Designing an antibody against a BlaI/MecI/CopY family regulator

The surface this binder covers is a largely helical patch, bordered by loops and a strand, on a BlaI/MecI/CopY family transcriptional regulator from Haliscomenobacter sp. The sequence may be just one domain of that protein. All structures here are computer models, and every outcome is predicted from them rather than measured.

Target: MKNLPSPHNEGSTPTKSELEILHVLWQFGPSTVRTVNERLNEQREVNYSSTLKLMQLMEIKGLLQRDTNDRSHVYRPAENPEKVQTQVVNGLRDLAFGGSTSRLVMRALGDGSATPDELEEIKRLIEKMQKKG

Starting antibody Fv: VH: DVQLQESGPSLVKPSQTLSLTCSVTGDSITSDYWSWIRKFPGNRLEYMGYVLYDGITFYNPSLKSRISITRDTSKNQYYLDLNSVTTEDTATYYCANLDKEYWGQGTLVTVSA VL: DIVLTQSPATLSVTPGNSVSLSCRASQSVDALLHWYQQKSHESPRLLIKYASILASGIPSRFSGSGSGTDFTLSINSVETEDFGMYFCQQDWSDPHTFGGGTKLEIK

Here is the predicted structure of the unmutated complex.
Amino acid sequence: MKNLPSPHNEGSTPTKSELEILHVLWQFGPSTVRTVNERLNEQREVNYSSTLKLMQLMEIKGLLQRDTNDRSHVYRPAENPEKVQTQVVNGLRDLAFGGSTSRLVMRALGDGSATPDELEEIKRLIEKMQKKG
Amino acid sequence: DVQLQESGPSLVKPSQTLSLTCSVTGDSITSDYWSWIRKFPGNRLEYMGYVLYDGITFYNPSLKSRISITRDTSKNQYYLDLNSVTTEDTATYYCANLDKEYWGQGTLVTVSA
Amino acid sequence: DIVLTQSPATLSVTPGNSVSLSCRASQSVDALLHWYQQKSHESPRLLIKYASILASGIPSRFSGSGSGTDFTLSINSVETEDFGMYFCQQDWSDPHTFGGGTKLEIK
Repeated sequence: MKNLPSPHNEGSTPTKSELEILHVLWQFGPSTVRTVNERLNEQREVNYSSTLKLMQLMEIKGLLQRDTNDRSHVYRPAENPEKVQTQVVNGLRDLAFGGSTSRLVMRALGDGSATPDELEEIKRLIEKMQKKG
Repeated sequence: DVQLQESGPSLVKPSQTLSLTCSVTGDSITSDYWSWIRKFPGNRLEYMGYVLYDGITFYNPSLKSRISITRDTSKNQYYLDLNSVTTEDTATYYCANLDKEYWGQGTLVTVSA
Repeated sequence: DIVLTQSPATLSVTPGNSVSLSCRASQSVDALLHWYQQKSHESPRLLIKYASILASGIPSRFSGSGSGTDFTLSINSVETEDFGMYFCQQDWSDPHTFGGGTKLEIK
């Protein structure tokens, strides 16, 4: 009874290391494994083998797509950042906040890092959502 | 259909260089990465190193400067050179592409005076 | 180097019974842990990749689980063709390493 990889909520949410790779690709565009590894090493020591094999796994999981060229190890994100960010937020809400959107939002805003402009934008979003039925 | 075949001497004297060839058919060695792995008497496997699609290599530090992996893309072959061998280098040597799940049949190399 | 410790060293089983083989890594390898079978006079054959993904052409009686440091290969209803050596391998860190193997033999 062996089955296809299952896209569970937890299983489809990128890990921290996978998010680091996605962030590089979102920022710099489609890149080779070597380029991604070099960018990661700007922040912390990262083994080339880890980057290579993790990106191959990310392709199997559907997080990355490889160039169809047989000789290329150029990868790009399979999904746009907003979709992945929504998945991460949903996973965090479920795992750490018991499914409560309000607890998550209150904790995120409670650290005081939001600018006055950001707070006003959030206020307008809340008002817009309250009018919508 | 990809095939990998090791070739080279079956007997090498101590202090000499062990040289092996992996001939690849059905795929280009300029795709993915290509490895050398050896199996010692007693069933211990050791990953020796690999060459990437762009020609960059990695070598197991346990082999330090003794190992060299090179390739000839026009012949679709890649090579293992292991310098200064001792009897402890007696093993069955495999070439492999692990991502595509291909292994050569293996070649036993005995290091003996 | 990441050391992979396989247990038991030898496992005797009657065909038809199910077994589990263990591989423990000295530090986390995430899911970058693979399982190979090697029969006498043959090259290794990939069974499971990335801890739990069945390799192409491998019967569904084989399965893998685990992440981080503790990994298991399971064989449901062992068949006579399954006897041989089983190795785990990690490619999270260079150098890539193999476990010492588990011999699966007829009881």

H: and L: mark the antibody's heavy and light chains, each numbered sequentially, and unprefixed residues belong to the target. Each variant is built on the best design so far and compared with it. The starting design has no dependable modelled pose.

1. What verdict describes the predicted effect on binding of glutamate in place of L:Asp30? Result: Improvement. The model now finds a pose, in which this CDR-L1 glutamate hydrogen-bonds to Thr15 and Ser17 and rests against Thr15. Its extra carbon may bring the carboxylate within reach of both hydroxyls. The swap is carried forward.

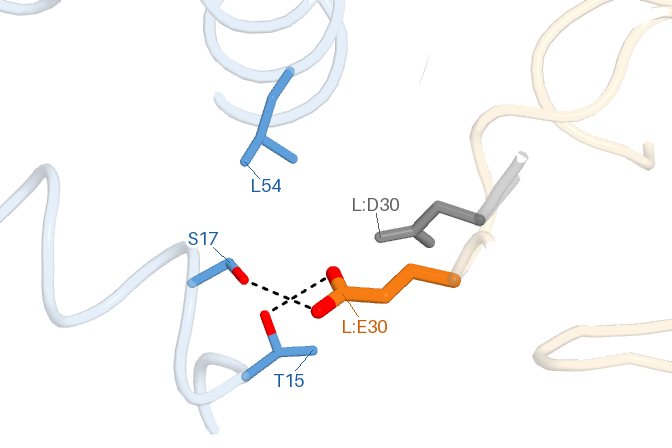
Glutamate in place of L:Asp30 beside Thr15, Ser17 and Leu54, with the old side chain gray, the new one orange and target residues blue. The close-ups each come from a single predicted structure, whose polar contacts are dashed; the text counts only contacts that most of the models share.

2. Would dropping the variant with glutamate in place of H:Asp27, methionine in place of H:Phe58 and arginine in place of L:Asp91 mean missing a better binder? Result: No, predicted binding declines sharply, and no reliable pose remains. H:Asp27 had no steady contact, and H:Phe58 only grazed Asn47. L:Asp91, in CDR-L3, made a backbone hydrogen bond with Ser50 and lay against Lys53. Arginine might repel that lysine, but the three swaps cannot be separated.

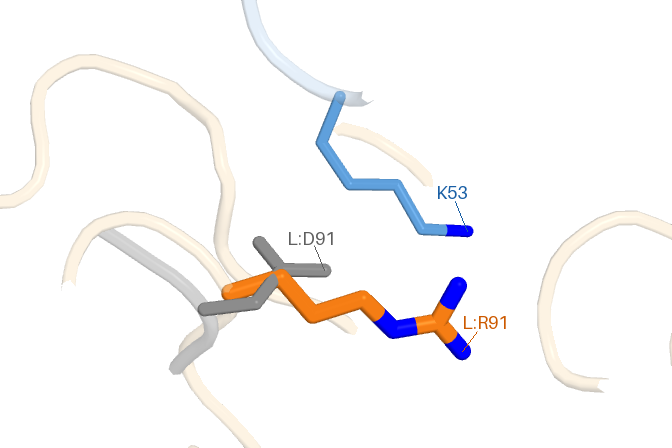
Arginine in place of L:Asp91, laid onto the earlier pose near Lys53.

3. Is threonine in place of L:Ile53 a help, a hindrance or neither? Result: A large predicted hindrance. This CDR-L2 isoleucine packed against Ile60, and with threonine the model cannot place the antibody with confidence. A smaller, more polar side chain probably suits that hydrophobic neighbour less well.

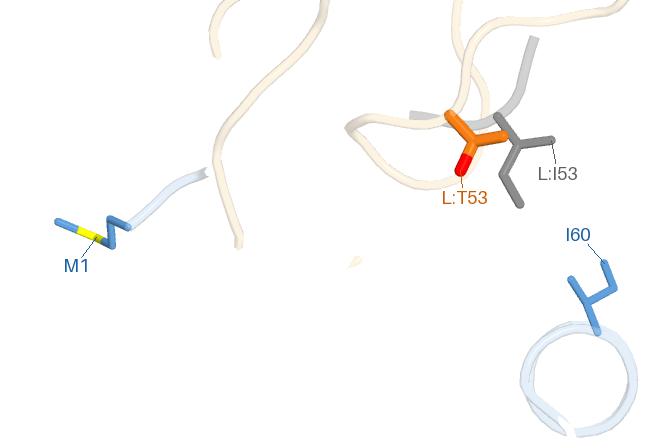
Threonine in place of L:Ile53, with Met1 and Ile60.

4. Which binds more tightly, the variant with glutamate in place of H:Asp54 or the best design so far? Result: The best design so far, by a wide predicted margin. The CDR-H2 aspartate formed a salt bridge with Arg34, while the variant has no trustworthy pose. The charge is unchanged, so the added length may fit poorly in this particular design.

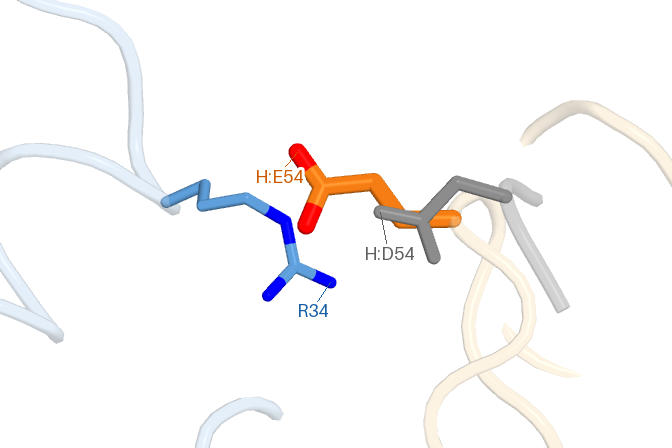
Glutamate in place of H:Asp54, laid onto the earlier pose near Arg34.

5. Is binding tighter or looser with aspartate in place of L:Ala31? Result: Much looser, the model predicts, and the pose becomes uncertain. The CDR-L1 alanine just brushed Leu57. Putting a charge beside that leucine may carry a cost in shed water that nothing repays.

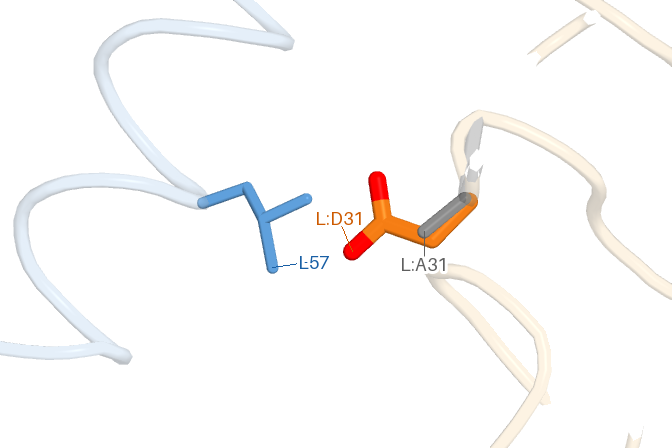
Aspartate in place of L:Ala31, laid onto the earlier pose near Leu57.

6. How does aspartate in place of H:Tyr33 stack up against the best design so far? Result: Ahead in predicted binding. The CDR-H1 tyrosine packed against Ser49 and Leu52, whereas aspartate only skims Leu52. H:Asp99 also loses its hydrogen bond to Gln56, and L:His96 its packing on Ser49. These losses do not explain the gain, though an acid may suit the region around Lys53. The swap is kept.

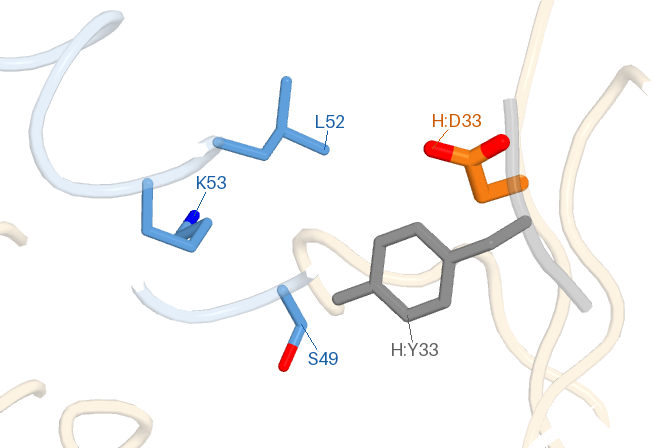
Aspartate in place of H:Tyr33, with Ser49, Leu52 and Lys53.

7. What change in binding is expected from arginine in place of H:Ser31? Result: None. The CDR-H1 serine had no steady contact, and arginine scarcely reaches Arg71, while L:Leu32 slips off Leu54. The position seems peripheral, and serine stays for now.

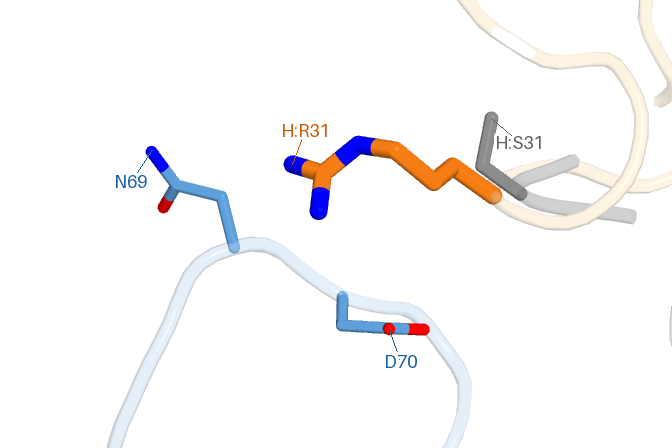
Arginine in place of H:Ser31, with Asn69 and Asp70.

8. Would we miss a better binder by skipping the variant with arginine in place of H:Ser31, glutamate in place of H:Asp99 and aspartate in place of H:Lys100? Result: No, it is predicted to bind about the same. In CDR-H3, H:Asp99 had a salt bridge with Lys53. Glutamate instead lies against Gln56 and hydrogen-bonds to it, while H:Asp100, at a previously idle position, takes over the bridge. H:Arg31 and H:Leu98 gain backbone hydrogen bonds with His73 and Lys53 respectively, but H:Tyr53 leaves His73. The exchanges may cancel out, and none is kept.

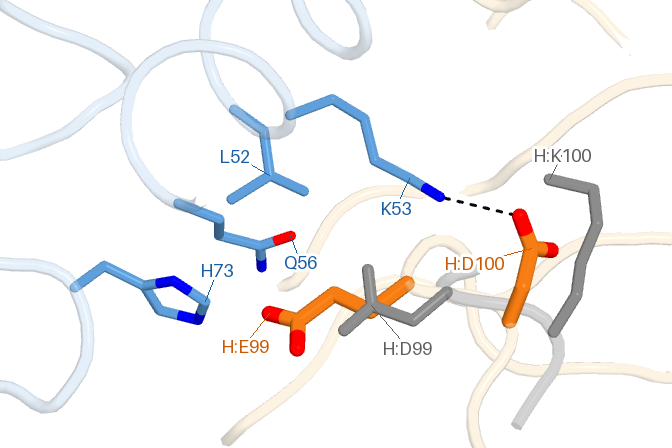
Glutamate in place of H:Asp99 and aspartate in place of H:Lys100, with Leu52, Lys53, Gln56 and His73.

9. What is the verdict on arginine in place of H:Ser31, glutamate in place of H:Asp54 and leucine in place of H:Thr57: help, hindrance or neither? Result: A hindrance to predicted binding. H:Glu54 touches Arg34 without the former salt bridge, H:Arg31 hardly meets Arg71, and H:57 has no steady contact before or after. L:Ser93 gains a hydrogen bond to Asn47, while L:Glu30 loses its bond to Thr15. The missing bridge is a plausible cause, though not an isolated one.

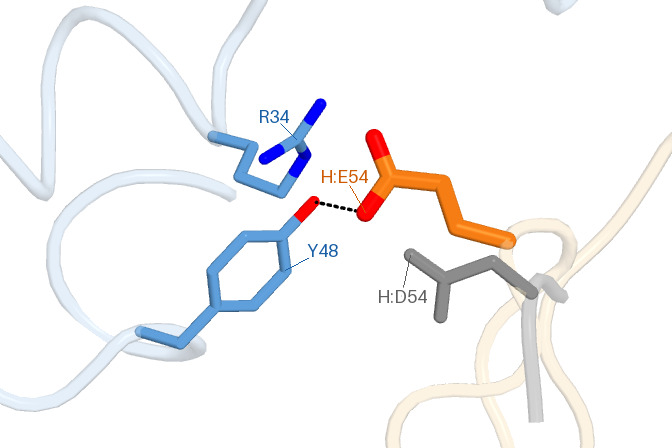
Glutamate in place of H:Asp54, with Arg34 and Tyr48.

10. Which holds the target more tightly, the best design so far or the variant with only glutamate in place of H:Asp99? Result: The best design so far, by prediction. Glutamate trades the Lys53 salt bridge for one with Arg66, packs on Gln56 and hydrogen-bonds to it, but also approaches the like-charged Glu59. H:Ile56 gains contact with Arg34, while H:Tyr50 loses Ser49 and L:Glu30 loses its Thr15 bond. Repulsion and lost contacts may outweigh the gains here.

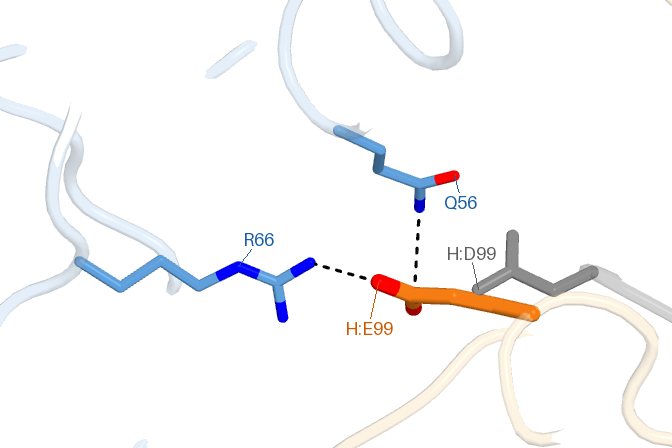
Glutamate in place of H:Asp99 near Gln56 and Arg66, with the old binder laid onto the new pose.

11. Is binding tighter or looser with alanine in place of H:Asp54, valine in place of L:Tyr50 and histidine in place of L:Trp92? Result: Far looser in the prediction, with no credible pose. H:Asp54 paired with Arg34. L:Tyr50 packed against Lys53, Leu57 and Ile60 and hydrogen-bonded to Gln56 and the Lys53 backbone. L:Trp92 rested on Ser17 and made a backbone hydrogen bond with Ser50. A charge and two large rings go at once, so no single swap takes the blame.

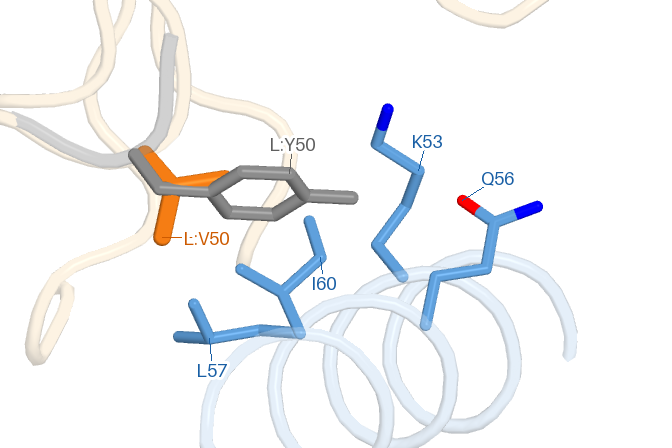
Valine in place of L:Tyr50, laid onto the earlier pose near Lys53, Gln56, Leu57 and Ile60.

12. How does the variant with arginine in place of H:Ser31, glutamate in place of H:Asp99 and valine in place of L:Pro95 stack up against the best design so far? Result: Ahead on predicted binding. H:Glu99 again exchanges Lys53 for Gln56 and Arg66, and H:Arg31 lightly touches Asp70 and His73. The pose shifts: H:Phe58 packs on Tyr48, and L:Asp91 and L:Trp92 gain backbone hydrogen bonds with Ser49 and Ser50 respectively. Three contacts go, those of H:Tyr50 with Ser49, L:Glu30 with Thr15 and L:Ile53 with Ile60. Neither proline nor valine at L:95 steadily touches the target, but removing proline might let CDR-L3 settle differently. Valine is never tested alone, so the credit belongs to the combination, and all three swaps go forward.

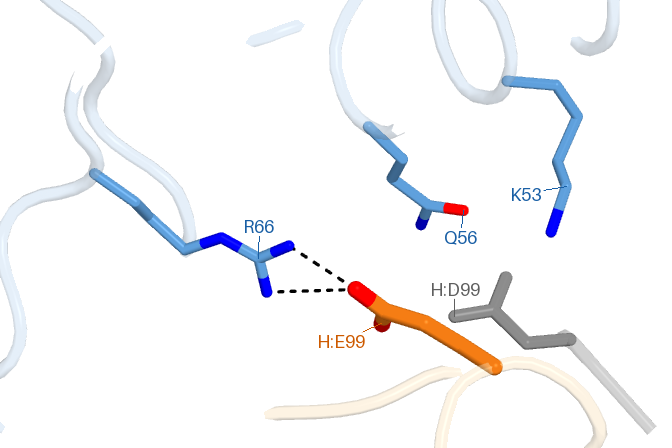
Glutamate in place of H:Asp99 near Lys53, Gln56 and Arg66, with the old binder laid onto the new pose.

13. What verdict sums up the predicted change from glutamate in place of H:Asp54 in this design? Result: None. Glutamate keeps the Arg34 salt bridge and adds a hydrogen bond to Tyr48, while H:Tyr53 bonds to the His73 backbone. Unlike the design in variant 4, this one seems to accommodate the longer acid, but the extra bonds bring no clear benefit. Aspartate stays.

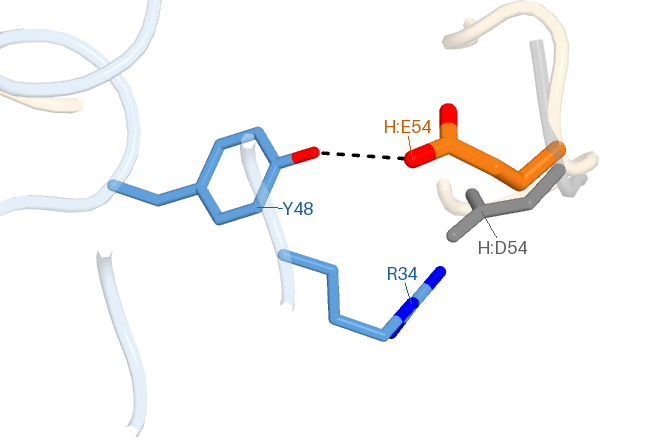
Glutamate in place of H:Asp54, with Arg34 and Tyr48.

14. Would leaving out glutamine in place of L:Tyr50 cost us a better binder? Result: No, predicted binding falls steeply, and the pose is no longer dependable. The CDR-L2 tyrosine lay across Lys53, Leu57 and Ile60 and hydrogen-bonded to Gln56. Glutamine can form hydrogen bonds too, so the broad ring is probably what is missed.

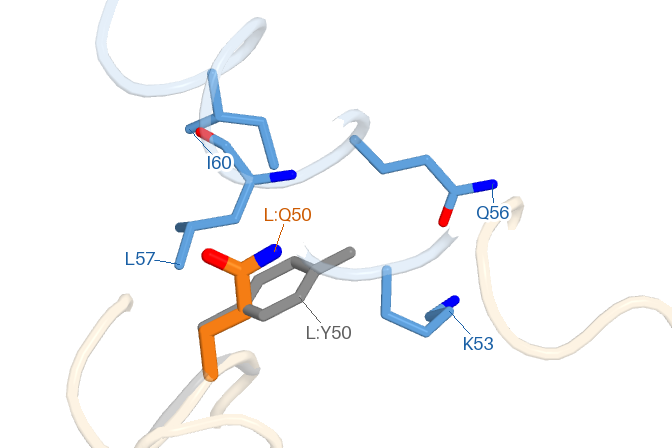
Glutamine in place of L:Tyr50, laid onto the earlier pose near Lys53, Gln56, Leu57 and Ile60.

Variant 12 is the best overall, with a confidently modelled interface and far better predicted binding than the start. It carries H:Arg31, H:Asp33, H:Glu99, L:Glu30 and L:Val95.

Final design: VH: DVQLQESGPSLVKPSQTLSLTCSVTGDSITRDDWSWIRKFPGNRLEYMGYVLYDGITFYNPSLKSRISITRDTSKNQYYLDLNSVTTEDTATYYCANLEKEYWGQGTLVTVSA VL: DIVLTQSPATLSVTPGNSVSLSCRASQSVEALLHWYQQKSHESPRLLIKYASILASGIPSRFSGSGSGTDFTLSINSVETEDFGMYFCQQDWSDVHTFGGGTKLEIK

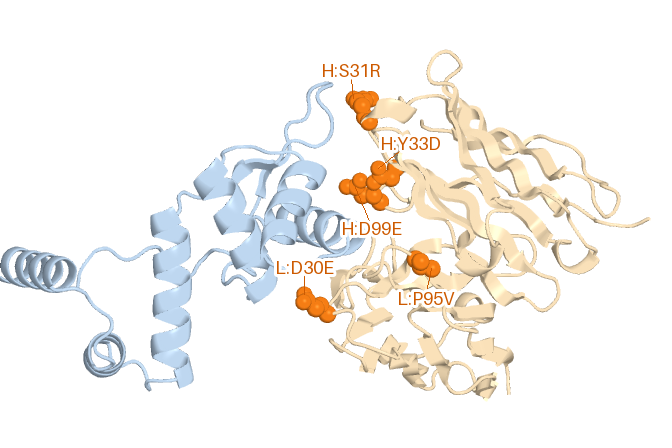
The final complex, with the target pale blue, the binder pale orange and the side chains that differ from the start as orange spheres.

What does this target want? The predictions favor a binder that covers the helix from Tyr48 to Ile60 with aromatic and hydrophobic side chains: tyrosine at L:50, L:Leu32 against Ser50, Lys53 and Leu54, and H:Leu52 and H:Phe58 against Tyr48. Nearby, H:Tyr53 rests on His73, while L:Trp92, L:Asp94 and L:His96 hydrogen-bond along Tyr48 to Ser50.

They also favor acids facing the target's basic and hydroxyl groups: H:Asp54 at Arg34, L:Asp91 at Lys53 and L:Glu30 at Ser17. Aspartate is preferred to tyrosine at H:33, and glutamate at H:99, reaching Gln56 and Arg66, comes out ahead only alongside H:Arg31 and L:Val95. The models argue against losing the L:Tyr50 ring, placing an acid at L:31 or threonine at L:53, and assuming that a longer acid fits wherever a shorter one does.